Designing a minibinder against a YbhB/YbcL family protein

A phenylalanine flanked by glycines sits in a loop of our target, a YbhB/YbcL family Raf kinase inhibitor-like protein. The site around it includes proline-containing loops and an N-terminal helix bearing both nonpolar and basic side chains.

Target sequence: MIRALGRRLRGWRAGEQYRVAEDIRFARAPRALTLQSDAFADGAAIPQSKASPPLAWSGTPPQTQCLVLVVEDVDAPMLRPFVHALVYALDPATTALAAGALGRDADVAMGLNGFGKRAYAPPTPLPGHGPHRYVFTLLAVDYTPHFDQTPNRGRLLDAIAGHVLALGELTGVVER

The binder has 67 residues and three helices.

Starting sequence: QREKRLKRIFRTVQKILKKFGIHIDEKTLKKLFDVALANYDGDDADSLIVGVVFAVVAFKLDNDDDD

Every structure and outcome here is computed rather than measured, so even a convincing effect on binding remains a prediction. Each design is made from the parent, meaning the best design so far, and is compared with it. Substitutions always refer to the binder.

1. What happens with G51N and A58L, which enlarge two small residues in helix 3? Gly51 grazes target Pro77 and Met78, while Ala58 rests against target Phe115. Result: predicted affinity is lower, and the parent stays. The binder cannot be placed reliably, so there are no new contacts to inspect. Crowding is a plausible cause, but either substitution could be responsible.

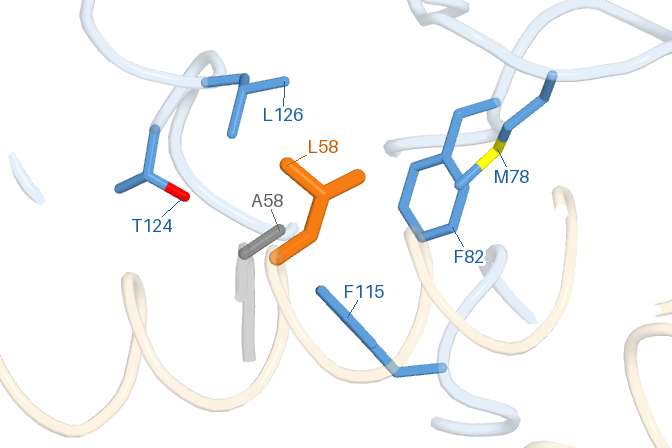
A58L near target Met78, Phe82, Phe115, Thr124 and Leu126, with the old side chain gray, the new one orange and target residues blue. Here and below, any dashes link polar atoms that lie close in one sampled model; the discussion ignores those that don't recur across predictions.

2. How does the binder respond to D41G with S47T? Its loop residue Asp41 forms a salt bridge with target Arg80, and Ser47 in helix 3 brushes target Trp12 and Leu79. Result: the design underperforms in silico and is dropped. No dependable complex emerges. Glycine may loosen the loop, or the branched threonine may suit this part of the helix poorly.

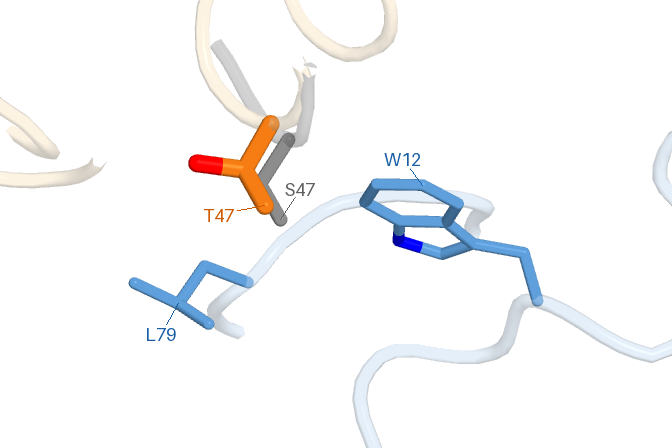
S47T beside target Trp12 and Leu79.

3. What does a single added hydroxyl do in F20Y? Phe20, in helix 1, lies against target Met1 and Leu5. Result: the substitution is predicted to strengthen binding and is carried forward. Tyr20 still meets target Leu5 and makes no new hydrogen bond, so the contacts do not explain the gain. Perhaps a ring with a polar tip suits a partly exposed position.

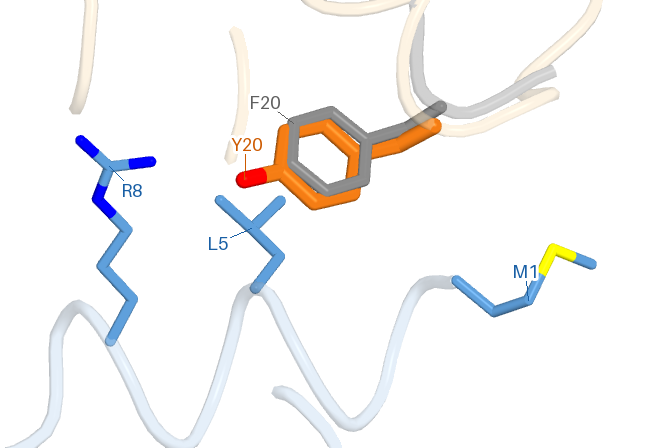
F20Y with target Met1, Leu5 and Arg8.

4. What should we expect from K31R and V52F? Lys31, in helix 2, skims target Phe115 and Gly116, while Val52, in helix 3, has no lasting contact with the target. Result: predicted affinity is about the same, and neither is kept. Arg31 hydrogen-bonds to the backbone of target Phe115 but also sits near target Lys117, whose positive charge may offset that benefit. Phe52 finds no steady partner.

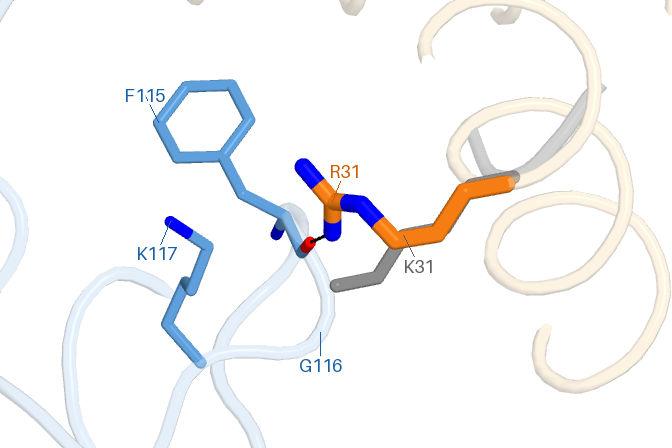
K31R beside target Phe115, Gly116 and Lys117.

5. How does helix 3 take V50S, A55L, A58K and L61K together? Val50 nestles against target Leu9, Trp12 and Pro77, and Ala55 grazes target Phe82 and Phe115. Ala58 touches target Phe115 and hydrogen-bonds through its backbone to target Thr124, while Leu61 meets target Thr124 and Pro127. Result: the set is predicted to weaken binding and is discarded. The binding arrangement becomes uncertain. Putting polar and charged groups on a nonpolar face is a likely cost, though no single substitution can be blamed.

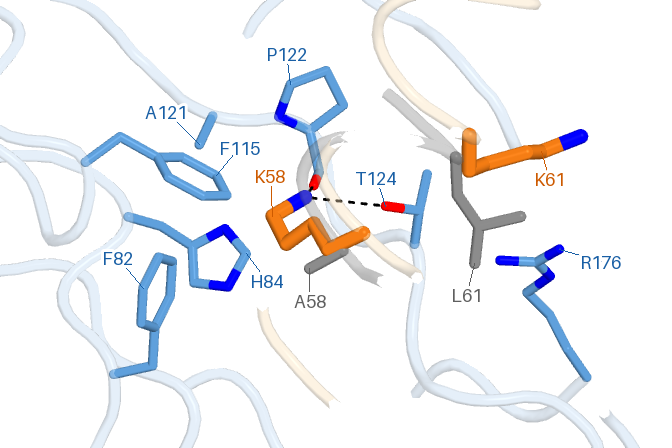
A58K and L61K among target residues including Phe82, Phe115, Thr124 and Arg176.

6. What follows from D41Q alone, which removes the charge that pairs binder Asp41 with target Arg80? Result: the design roughly matches the parent in silico, and Asp41 stays. Gln41 makes no persistent contact, which suggests that this salt bridge contributes little. Its loss alone is therefore unlikely to explain design 2.

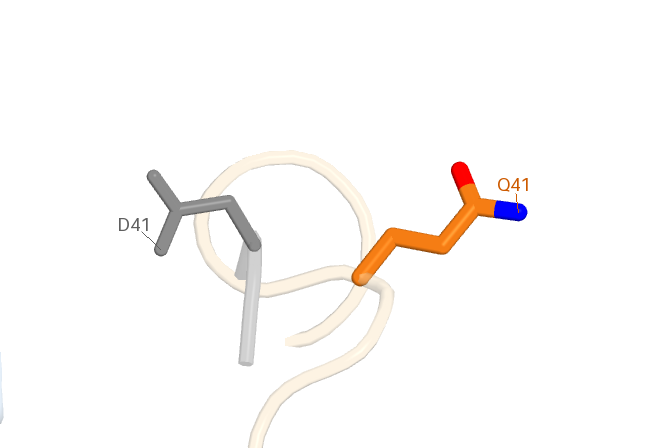
D41Q, with the old binder overlaid on the new pose and no target residue near enough to draw.

7. What if K31R is paired with F59Y? Lys31 lightly touches target Phe115 and Gly116, and Phe59, in helix 3, leans on that same phenylalanine. Result: predicted affinity is higher, and both substitutions enter the parent. Arg31 again bonds to the backbone of target Phe115, near Lys117, and Tyr59 preserves the aromatic contact. Design 4 hints that the tyrosine makes the difference, but neither substitution is tested alone.

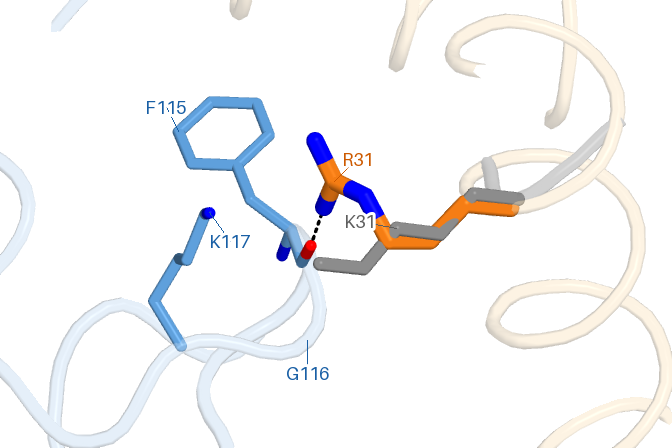
K31R with target Phe115, Gly116 and Lys117.

8. Where do I22V, N39Q, V53P and A58N lead? Loop residue Ile22 meets target Ile2, and Asn39, in helix 2, hydrogen-bonds to target Asn152. In helix 3, Val53 brushes target Leu5 and Ala58 rests on target Phe115. Result: predicted affinity is far lower, and the parent stands. Val22 keeps its contact, Gln39 loses the hydrogen bond, and Pro53 has no steady partner. Asn58 stays on target Phe115 and adds hydrogen bonding to Thr124, while several contacts shift elsewhere. Proline, which lacks the backbone NH a helix needs, is the leading suspect, although its effect is not isolated.

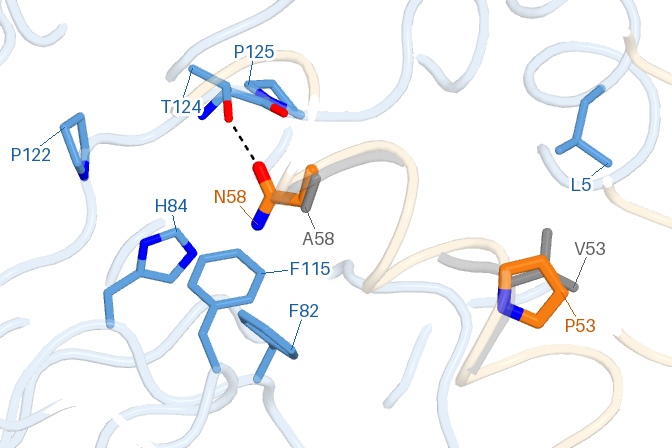
A58N and V53P with target residues including Leu5, Phe82, Phe115 and Thr124.

9. What comes of Y20G, F54L, L61A and D65E? Tyr20 touches target Met1 and Leu5, and Phe54 sits among target Ala76, Pro77, Met78, Phe82 and Leu126. Farther along helix 3, Leu61 meets target Thr124 and Pro127, and Asp65 pairs with target Lys50. Result: the design underperforms in silico by a wide margin and is set aside. Its position on the target is unresolved. Shrinking three large side chains probably removes too much nonpolar contact, but we cannot divide the loss among them.

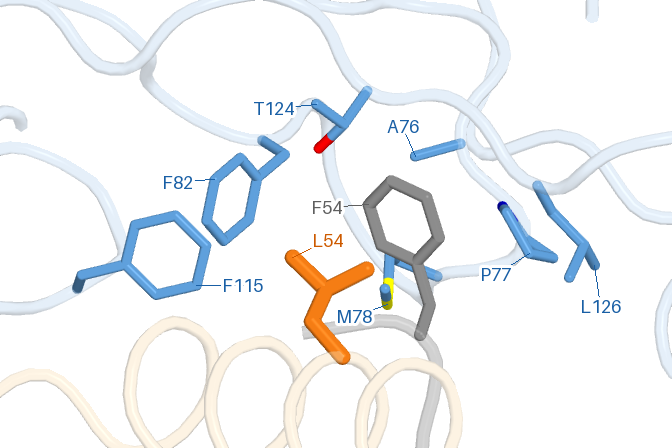
F54L amid target Ala76, Pro77, Met78, Phe82, Phe115, Thr124 and Leu126.

10. How do L32I and Y40R fare? Leu32, in helix 2, presses against target Phe115, and loop residue Tyr40 lies on target Leu79. Result: the pair is predicted to weaken binding greatly and is not retained. Without a trustworthy complex, we can only reason from chemistry. Isoleucine branches closer to the backbone and may fit differently, while arginine brings positive charge toward an already basic site.

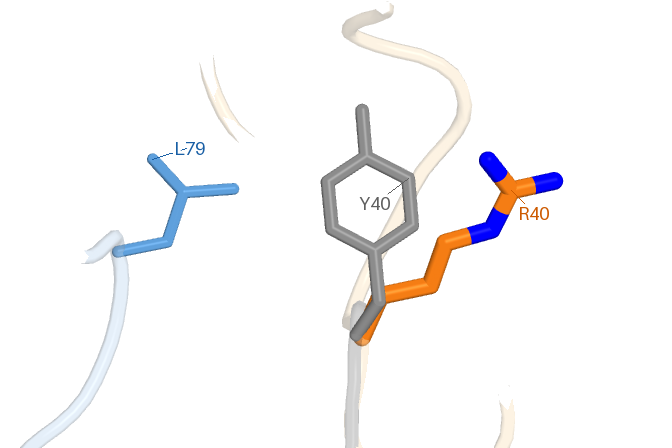
Y40R next to target Leu79.

11. What does trimming helix 3 with V57A do? Val57 contacts target Ile2 and Leu126. Result: the design outperforms the parent in silico and replaces it. Ala57 only skims target Ile2, Leu5 and Leu126, but binder Tyr20, Val53 and Leu61 gain contacts with target Ala4, Leu5 and Ile2, respectively. Binder Lys19 is no longer near the like-charged target Arg8, although contacts with target Met1 and Pro127 are also lost. The smaller side chain may let the target's N-terminal helix settle more comfortably.

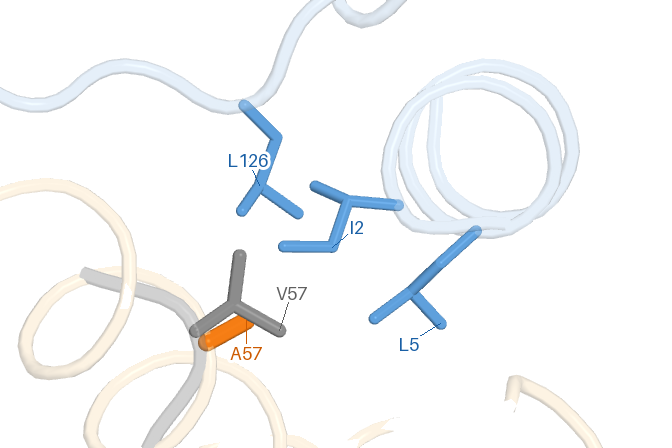
V57A with target Ile2, Leu5 and Leu126.

12. What if neighbours in helix 3 trade polarity through L61Q and D62L? Leu61 touches target Ile2, Thr124 and Leu126. Asp62 meets target Pro122 and Thr124, and engages target Lys50 through a salt bridge and a backbone hydrogen bond. Result: predicted affinity is essentially unchanged, so the parent remains. Gln61 hydrogen-bonds to target Arg176 and the backbone of Thr124 and Pro125. Leu62 gives up target Lys50 and lies against Phe115, Pro122 and Thr124. The gains and losses may cancel.

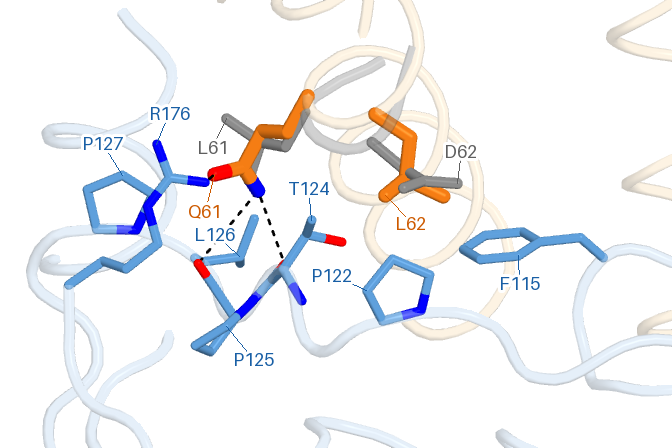
L61Q and D62L with target residues including Phe115, Pro122, Thr124, Pro125 and Arg176.

13. What does a large aromatic ring do in D46W? Asp46, early in helix 3, makes glancing contact with target Trp12. Result: the design performs about as well as the parent in silico and is not adopted. Trp46 likewise only grazes target Trp12, and binder Asp66 gains a salt bridge with target Lys50. The position may be too peripheral to bury a ring.

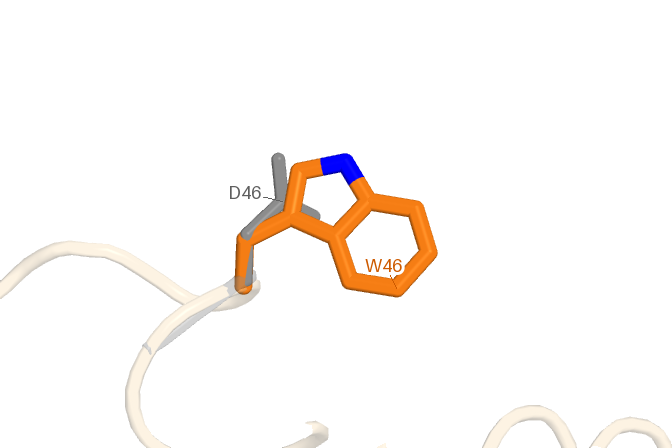
D46W, with no target residue close enough to be shown.

14. What about A55L on its own? Ala55 sits just within reach of target Phe82 and Phe115. Result: predicted affinity is much lower, and alanine stays. Leu55 contacts both rings, but helix 2 loses ground: Arg31 gives up its hydrogen bond, Leu32 leaves target Phe115, and Val35 leaves target Gly114. Leucine's branched shape may wedge that target loop away from helix 2.

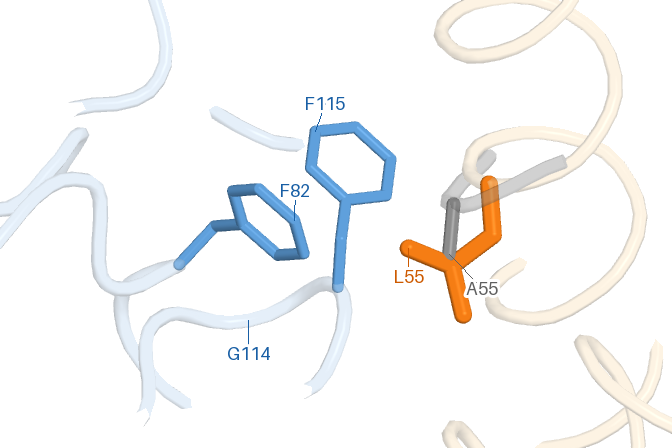
A55L beside target Phe82, Gly114 and Phe115.

15. How do S47D, A55R, A58S and D62L work together in helix 3? Ser47 meets target Trp12 and Leu79, Ala55 grazes target Phe82 and Phe115, and Ala58 rests on the latter. Asp62 engages target Lys50, Pro122 and Thr124. Result: the combination is predicted to strengthen binding, and all four are kept. Asp47 retains its neighbours, while Arg55 lies along target Phe82 and hydrogen-bonds to the backbone of Gly114. Ser58 stays on target Phe115 and bonds to both backbone and side chain of Thr124, and Leu62 covers target Phe115, Pro122 and Thr124. Binder Val35, Asn39 and Asp41 lose contacts with target Gly114, Asn152 and Arg80, respectively. Flexible arginine may thread into a space that leucine disturbs, but the credit belongs to the set.

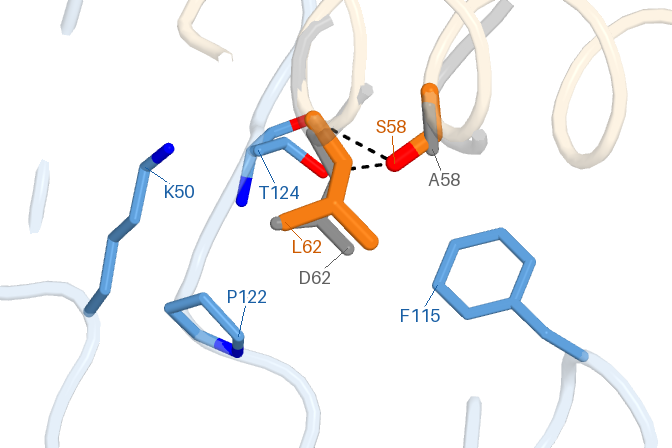
D62L and A58S with target Lys50, Phe115, Pro122 and Thr124.

Design 15 is the best overall, with far higher predicted affinity than the start and a confidently modelled interface. It carries F20Y, K31R, S47D, A55R, V57A, A58S, F59Y and D62L.

Final sequence: QREKRLKRIFRTVQKILKKYGIHIDEKTLKRLFDVALANYDGDDADDLIVGVVFRVASYKLLNDDDD

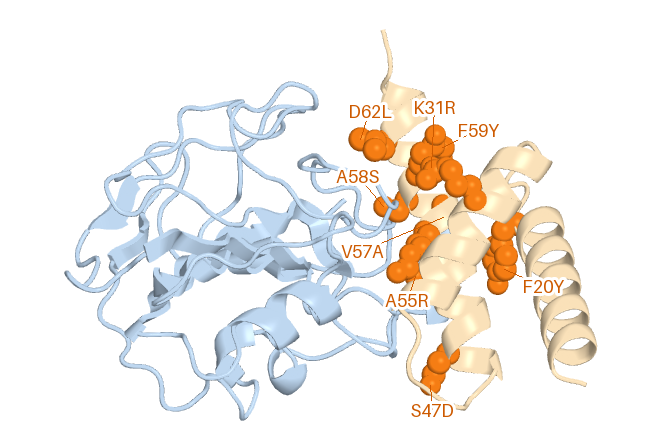
The whole final complex, with the target pale blue, the binder pale orange and side chains that differ from the start as orange spheres.

What, then, does this target want? The predictions favor surrounding target Phe115 with nonpolar and aromatic side chains, here binder Leu32, Val35, Tyr59 and Leu62. Helix 3 carries most of the interface, with Val50 against target Leu9, Trp12 and Pro77, and Phe54 in the patch around target Met78, Phe82 and Leu126. Toward the target's N-terminal helix, the preference is for tyrosine at binder position 20 and a small alanine at 57, alongside nonpolar Ile22, Val53 and Leu61.

The favored designs also hydrogen-bond to the target's loops, through arginines at binder positions 31 and 55 and serine at 58, although each improves the prediction only as part of a combination. The salt bridge from position 41 and extra bulk at 46 appear to matter little. The predictions argue directly against leucine at 55 and, less certainly, against proline within helix 3 or stripping down the large nonpolar contacts. They favor a new contact when the binder's hold around target Phe115 survives it.